# An antibody Fv against a bacterial single-stranded DNA-binding protein

The surface that this antibody covers on its target, a bacterial single-stranded DNA-binding protein, has three parts: strands that display aromatic side chains, a helix bearing a tyrosine and glutamates, and loops with small or charged residues. Nothing here is measured, and every structure and outcome is a computed prediction.

Target sequence: MPMRTKESLWGFFASDPQLSFNEDGEARMFAWIGQEQFERNPDGSFTQGETKFYPFKMFRRSAEHAYEKFARGDNFVASGHVQKFSYTKNGETVSGEEFIATHIGPDAARTSYAVDRGRSRSQQVESAPIEAPDPTLPQQPSPRPMTL

Starting Fv: VH: QVQLQQSDAELVKPGASVKISCKASGYTFTTYTMHWVKQKPEQGLEWIGYIKFGSGNTKYNEKFKGKATLTADKSSSTAYMQLNSLTSEDSAVYFCKMRPPGYWGQGTTLTVSS VL: DIVMTQSQKFMSTSLGNRVSVTCKASQNIFNLLAWFQQKPGQSPKTLIYSATNRFSGVPDRFTGSGSGTDFTLTINNVQSEDLAEYFCQQTFQSPYTFGGGTKLEIK

Backbone model:
Amino acid sequence: MPMRTKESLWGFFASDPQLSFNEDGEARMFAWIGQEQFERNPDGSFTQGETKFYPFKMFRRSAEHAYEKFARGDNFVASGHVQKFSYTKNGETVSGEEFIATHIGPDAARTSYAVDRGRSRSQQVESAPIEAPDPTLPQQPSPRPMTL
Amino acid sequence: QVQLQQSDAELVKPGASVKISCKASGYTFTTYTMHWVKQKPEQGLEWIGYIKFGSGNTKYNEKFKGKATLTADKSSSTAYMQLNSLTSEDSAVYFCKMRPPGYWGQGTTLTVSS
Amino acid sequence: DIVMTQSQKFMSTSLGNRVSVTCKASQNIFNLLAWFQQKPGQSPKTLIYSATNRFSGVPDRFTGSGSGTDFTLTINNVQSEDLAEYFCQQTFQSPYTFGGGTKLEIK
């Protein structure tokens, strides 16, 4: 069975995340994200180009988590897919790209953060953790989705 | 429907502190942000800060750092704003606002008088 | 801090007319702008979010438009209950600043 992969996106939040809920109470998060552009010069140096901005969306529980944890200026890496769109405005075709993410985390190379590593591993194992802490344990499902 | 019920009007002396509450009801809250807003008749609306109920994280308008302290109690669905070292400049109506979705509390009038 | 400017502080109109309230941001805020209505003696009510989306229960005679720095709230077929002050607020970045307000009078 092949490895499951998705497209990746990295950049920064250009706006604070916005949260909303549909009629079924499912969360939707929207933000503007930015990507800095760099062009290599013939001498090996780099020139910074114009930053590009794109719509960014997440749904359901991952949207709630991202809303709680990210703000304008935060650097991130996300997994999902690019969705292209087009529509007519004033008789002209407008087209663009948005990213639909299912996973997101801070970009570790550009983010200073601490991880809160509860004690769940030590209470679940054979109860004799005399070595380095176990990397991970299965997590319980998140609480019920919020309704509107 | 969602309702935000704020605590009653306060009349206090300069130098005192006050704690204003905002109780949310009408559905289960697992993720939302409670914002606080100051309104004076001639100065309009000012954003004070927020608290996220999910994480407890706060953000303050720099103007209100040291003046306001935001806390929340998840079990009672109540947000609190404490205002310290009160002066006449703190006399205003204070609103809580829940986002999402976008409901406002009824406001709490604070009068600081010697 | 992003300055939100509502250049018209007072507006007067008649029942059934169309009126437009404007709001200008001091920098690009994309579409991250909200509109609020505050009737005398009451708390504000959310009308519009993300520049164009009506909040639940808001009549369709209220419409929002604009992006970038220039935004408009349009009230069609003005009703007597529309007597209020209207504020914009940017939700792009903290501090989430408000416009100075526009008071609408109905004759």

Numbering runs sequentially along each chain. Binder residues carry the label VH or VL, and unlabelled residues are the target's. Initially, VH covers the helix at Glu64, Tyr67 and Glu68 and reaches the strands at Gln18, Leu19 and Phe21. VL covers Gln18, Trp32 and Phe53, along with the loops around Asp16 and Arg72. Each mutant is built on, and compared with, the best design so far, called the baseline.

## The strands and their neighbours

The VH Pro100→Asp mutant looks, in the model, like neither a better nor a worse binder than the baseline. Proline rests against Leu19 and Phe21, whereas aspartate only grazes Leu19 and Ser20. VH Arg99 also loses its hydrogen bond to Gln18, while VL Asn31 gains packing against Trp32, which may compensate. The proline stays.

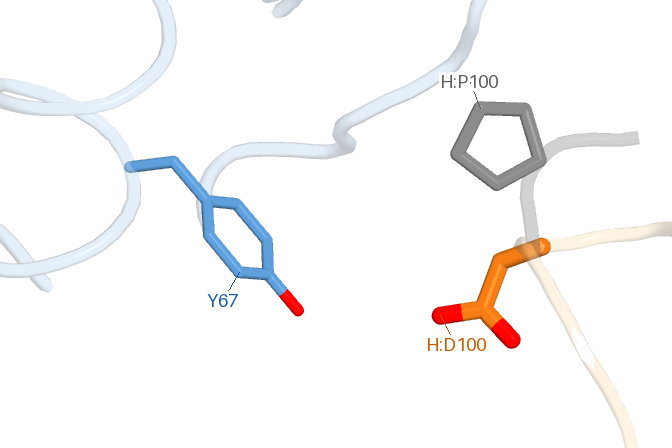
VH Pro100→Asp near Tyr67, with the old binder laid onto the new pose, the old side chain gray, the new one orange and target residues blue. Here and below, any dashes link polar atoms that lie close in one sampled model; some don't hold up in repeat predictions, and the text doesn't count them.

Should VL Phe30→Trp and VL Ser94→Gln be made together, recognition of the target is predicted to deteriorate sharply. In the baseline, VL Phe30 lies against the rings of Trp32 and Phe53, and VL Ser94 just brushes Asp16. The mutant has no reliable pose. Either larger side chain might crowd the interface, but their effects cannot be separated.

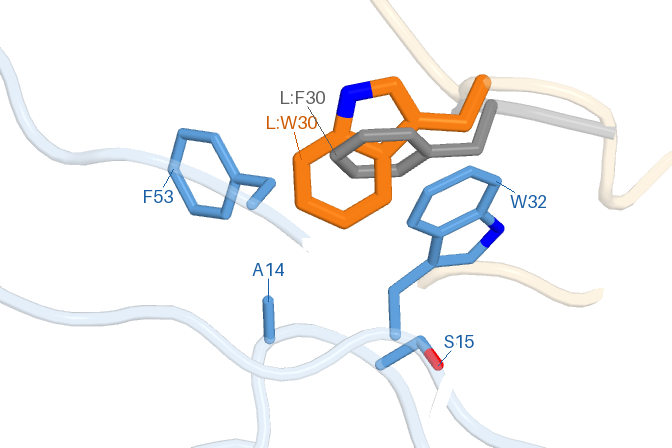
VL Phe30→Trp with Ala14, Ser15, Trp32 and Phe53.

The VL Leu32→Phe mutant is expected to bind about as tightly as the baseline. Leucine contacts Gln18 and Trp32, and the ring extends this to Ser15 and the target's Phe30. VH Asn57 gains a hydrogen bond to the Glu68 backbone, but VL Asn31 loses its bond to Trp32. The gains and losses seem to balance, and leucine is retained.

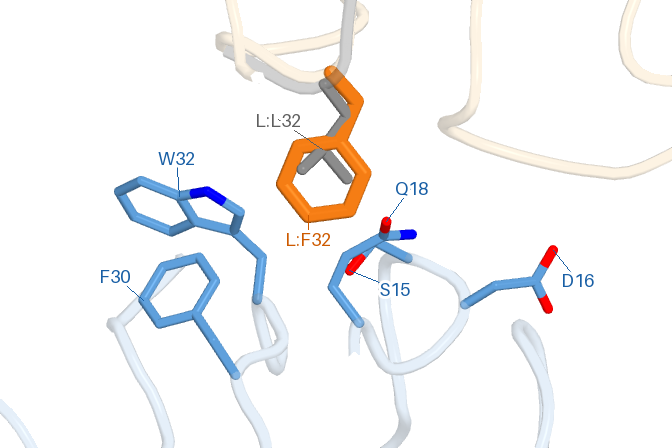
VL Leu32→Phe with Ser15, Asp16, Gln18 and the target's Phe30 and Trp32.

VH Thr31→Asn and VL Phe30→Arg, applied together, yield a much looser predicted binder. The threonine normally sits against Glu64, Tyr67 and Glu68, so this pair alters contacts with both the helix and the aromatic patch. The model cannot place the mutant with confidence, and either mutation could be responsible.

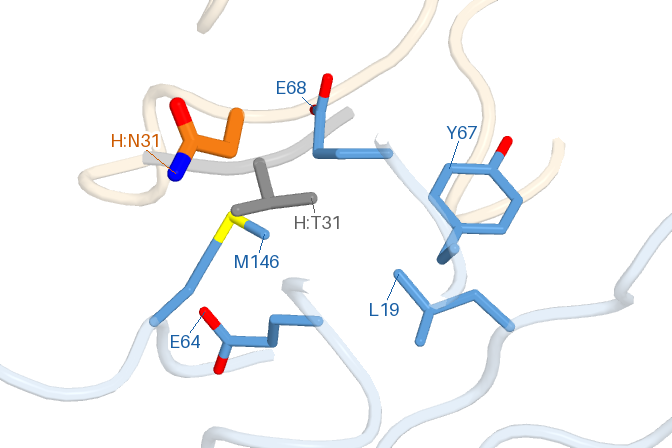
VH Thr31→Asn, laid onto the earlier design's pose, with Leu19, Glu64, Tyr67 and Glu68.

Versus the baseline, VH Phe29→Leu is predicted to bind about equally well. The phenylalanine makes no consistent contact with the target, while leucine reaches Phe21. This added nonpolar contact brings no clear benefit, and the mutation is not adopted.

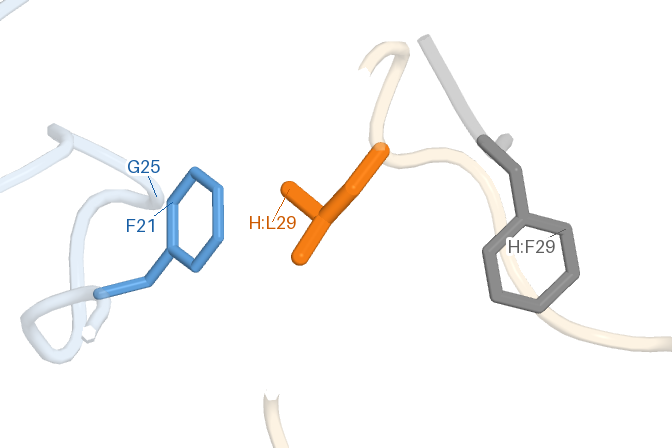
VH Phe29→Leu near Phe21 and Gly25, with the old binder laid onto the new pose.

Grafting VL Phe30→Asp and VL Tyr96→Ser onto the baseline greatly loosens its modelled grip, and no dependable pose emerges. Aspartate is a poor chemical match for Trp32 and Phe53. Serine is probably too short to replace VL Tyr96, which packs against Asp16 and hydrogen-bonds to it. Both changes plausibly hurt.

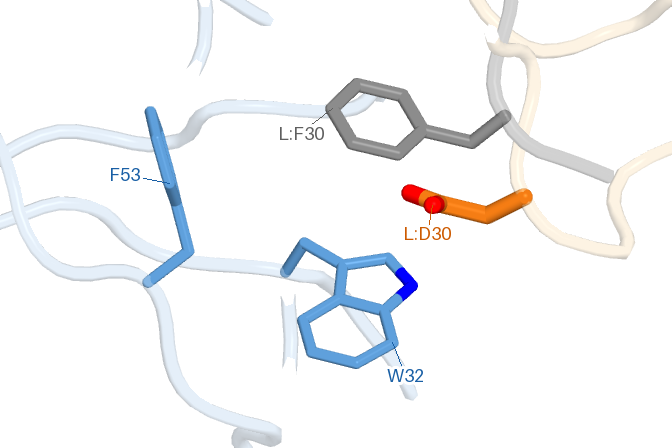
VL Phe30→Asp with Trp32 and Phe53.

The VL Phe30→His mutant looks about level with the baseline in the prediction. Histidine preserves the packing against Trp32 and Phe53. Elsewhere, VH Phe29 meets Gly25, VH Thr31 meets Leu19, and VH Lys52 bonds to the Phe70 backbone. A compact, flat ring appears sufficient here, although the tryptophan, arginine and aspartate mutants each carry a second mutation and cannot prove it necessary. The starting design remains the baseline.

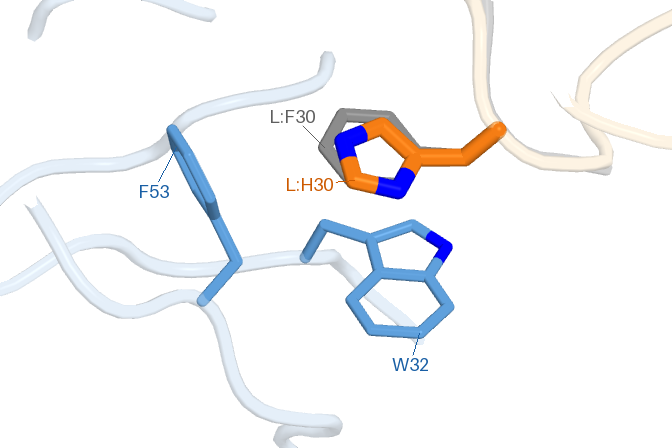
VL Phe30→His with Trp32 and Phe53.

## The helix and the adjoining surface

Should VH Ser55→Thr be made, predicted recognition continues essentially unaltered. Serine hydrogen-bonds to Glu68 through both backbone and side chain. Threonine keeps the side-chain bond and trades the backbone bond for packing, apparently an even exchange. Serine stays in the baseline.

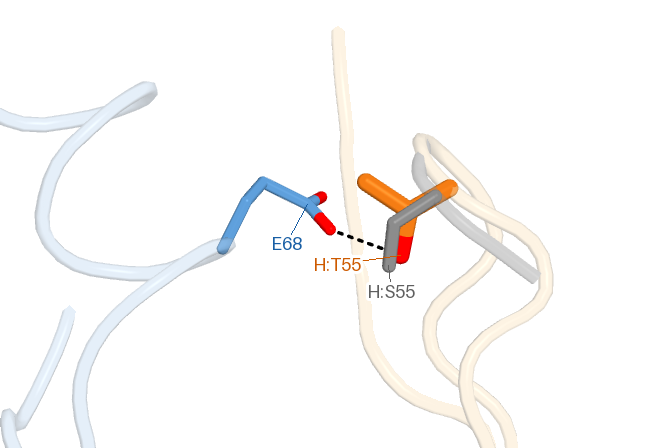
VH Ser55→Thr with Glu68.

The VH Arg99→Asp mutant is computed to bind more tightly than the baseline. Arginine hydrogen-bonds to Gln18, whereas aspartate gives this up and bonds through its backbone to Tyr67. VH Phe29 now packs against Gly25, and VH Thr31 against Leu19. The shorter, acidic residue may let CDR-H3 settle more favorably beside the helix. This mutant becomes the baseline.

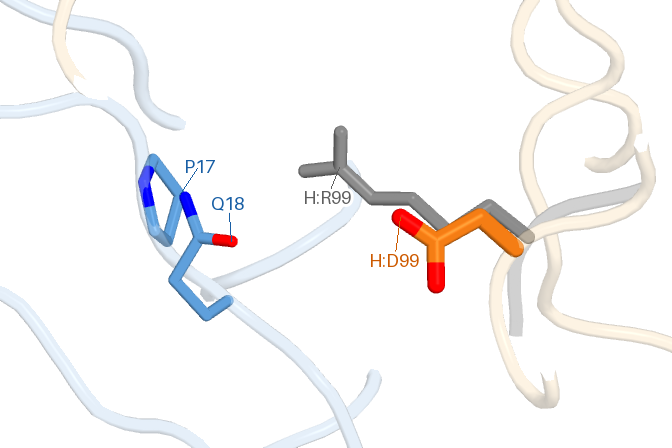
VH Arg99→Asp with Pro17 and Gln18.

VL Gln93→Arg, applied to this binder, yields a roughly equivalent one in the model. Glutamine packs against Arg72 and hydrogen-bonds to it. Arginine keeps the packing but loses the bond and brings like charges together. The contacts do not explain why this costs so little, and glutamine is kept.

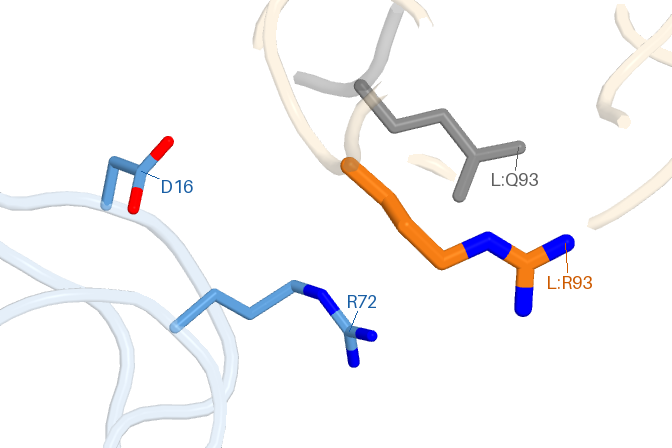
VL Gln93→Arg with Asp16 and Arg72.

Versus the baseline, the mutant combining VH Ser55→His and VH Pro100→Asp is predicted to bind worse. Histidine touches Glu68 without serine's hydrogen bonds. Aspartate exchanges proline's packing on Leu19 and Phe21 for contact with Ser20 and a bond to the Phe21 backbone. VH Asp99 gains a side-chain bond to Tyr67, but VH Thr31 loses its packing against Leu19, Tyr67 and Glu68. The proline mutation is neutral alone in the starting design, yet here it places two aspartates side by side, so neither mutation can be cleared.

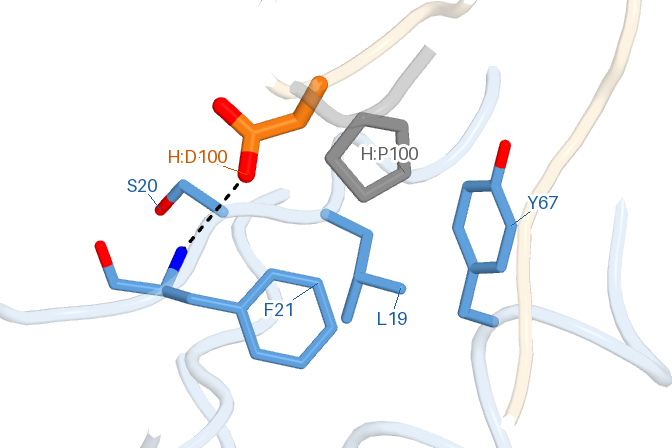
VH Pro100→Asp with Leu19, Ser20, Phe21 and Tyr67.

## CDR-H1 and the rim of the site

Grafting VH Phe29→His and VH Tyr32→Asp onto the baseline loosens its predicted grip. The phenylalanine now contacts Phe21 and Gly25, and histidine retains only Phe21. The tyrosine skims Tyr67 and Glu68, while aspartate makes no steady contact. VH Thr31 again loses its packing against Leu19, Tyr67 and Glu68, which suggests that the pair disturbs how CDR-H1 sits.

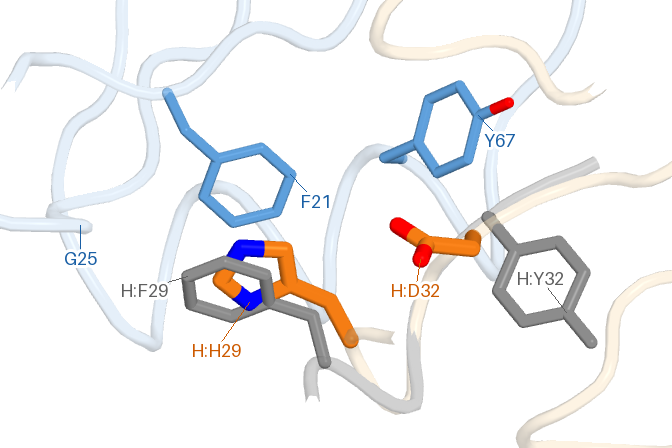
VH Phe29→His and VH Tyr32→Asp with Phe21, Gly25 and Tyr67.

The mutant with VH Phe29→Lys and VH Ser55→Thr looks like a better binder in the model. Lysine keeps the packing against Phe21 and Gly25 and adds a hydrogen bond to the Gly25 backbone, as suits a long nonpolar stem with a polar tip. Threonine packs against Glu68, but the hydrogen bonds from VH positions 54 and 55 to that residue disappear. Threonine alone is neutral on the earlier baseline, which hints at lysine, but lysine is never tested alone. Both mutations are carried forward.

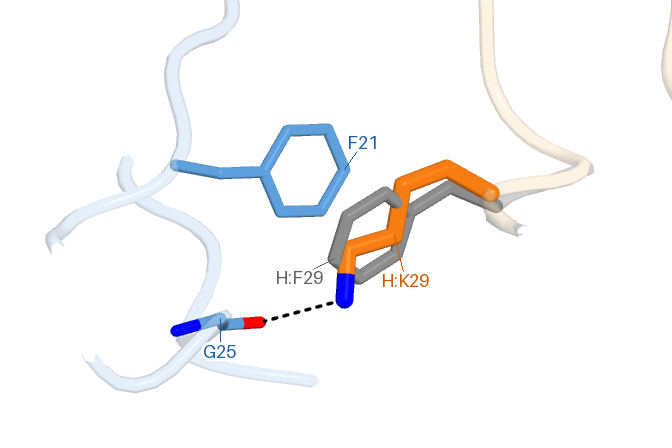
VH Phe29→Lys with Phe21 and Gly25.

## The CDR3 loops and nearby positions

Should VL Ser94→Ala be made, recognition is expected to stay much the same. Both side chains only brush Asp16, so the hydroxyl seems to contribute little. The baseline keeps its serine.

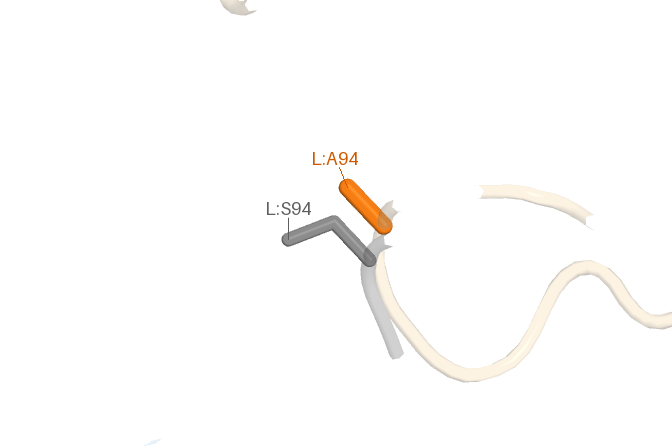
VL Ser94→Ala, with no target residue close enough to be drawn.

The VL Phe92→Ser mutant is predicted to bind more tightly than the baseline. Phenylalanine packs against Ala14, Ser15 and Arg72, and its backbone hydrogen-bonds to that of Asp16. Serine sheds the packing but preserves the backbone bond, and VL Phe30 now reaches Ala14. Removing a bulky ring from these largely polar loops may allow a closer fit. The serine joins the baseline.

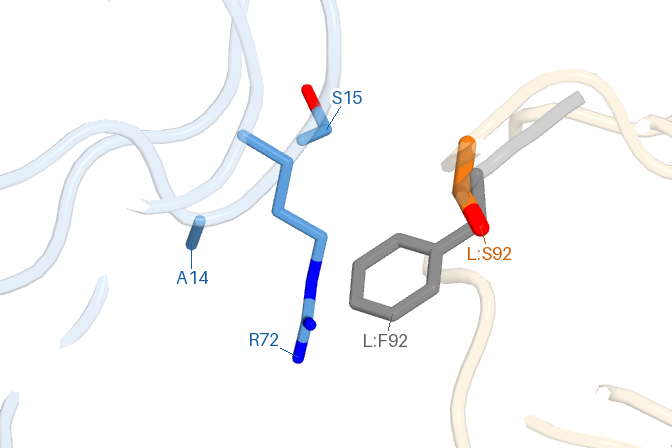
VL Phe92→Ser with Ala14, Ser15 and Arg72.

VH Tyr27→Trp, applied to this baseline, yields a binder of similar predicted strength. Tyrosine only grazes Phe21, while the larger indole packs against it. As with leucine at VH position 29, more nonpolar contact with Phe21 brings no evident gain, and tyrosine stays.

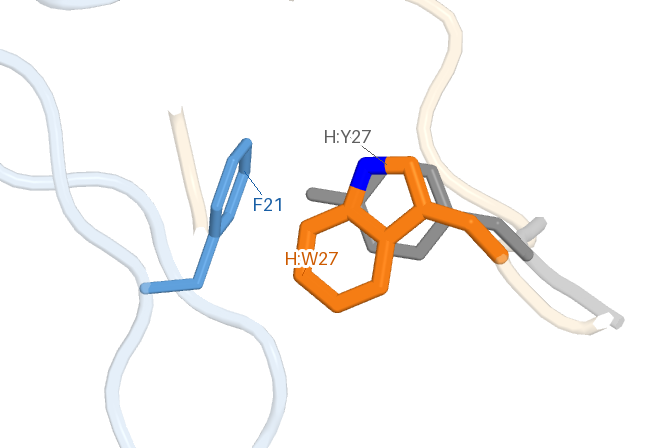
VH Tyr27→Trp with Phe21.

Versus the baseline, VH Asp99→Gly is computed to bind worse. The backbone bond to Tyr67 vanishes, glycine makes no lasting contact, and VH Lys29 loses its bond to Gly25. Simply removing bulk is therefore unlikely to explain the advantage of aspartate over arginine. Its side chain may hold the loop in a shape that flexible glycine cannot maintain, and it is retained.

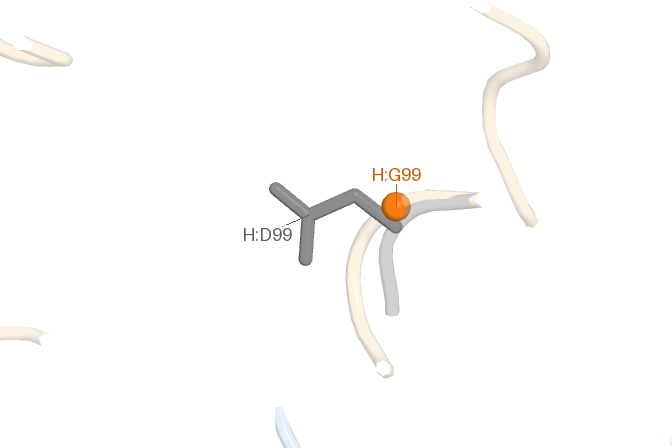
VH Asp99→Gly, with no target residue close enough to be drawn.

## What the target asks of a binder

The best design overall carries VH Phe29→Lys, VH Ser55→Thr, VH Arg99→Asp and VL Phe92→Ser. It is predicted to bind far better than the starting Fv, through a confidently modelled interface.

Final Fv: VH: QVQLQQSDAELVKPGASVKISCKASGYTKTTYTMHWVKQKPEQGLEWIGYIKFGTGNTKYNEKFKGKATLTADKSSSTAYMQLNSLTSEDSAVYFCKMDPPGYWGQGTTLTVSS VL: DIVMTQSQKFMSTSLGNRVSVTCKASQNIFNLLAWFQQKPGQSPKTLIYSATNRFSGVPDRFTGSGSGTDFTLTINNVQSEDLAEYFCQQTSQSPYTFGGGTKLEIK

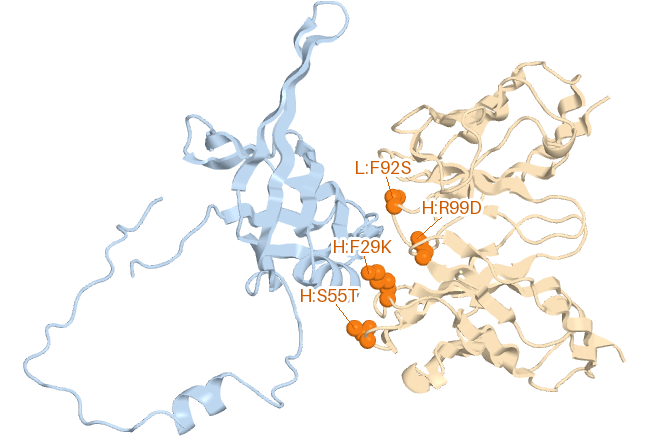
The final complex, with the target pale blue, the binder pale orange and the side chains that differ from the start as orange spheres.

Along the helix, the predictions favor aspartate over arginine or glycine at VH position 99, with its backbone bonded to Tyr67. VH Thr31 packs against the helix and Leu19 and bonds to Glu64, while VH Thr33 and VH Lys52, neither of them varied, bond to Tyr67. Serine or threonine suits VH position 55, beside Glu68.

On the strands, they favor a compact ring at VL position 30 against Trp32 and Phe53, supported by leucine or phenylalanine at VL position 32. VH Pro100 covers Leu19 and Phe21, and VH Lys29, in company with VH Thr55, usefully combines packing with a bond to Gly25. At the loops, they favor a small serine at VL position 92, preserving the backbone bond to Asp16, with VL Tyr96 beside Asp16 and VL Gln93 beside Arg72.

The predictions counsel against combinations that put a charged or larger residue at VL position 30, or that pull VH Thr31 away from Tyr67 and Glu68. They give no reason to add bulk merely for more contact: well-placed backbone hydrogen bonds appear to serve better on this surface.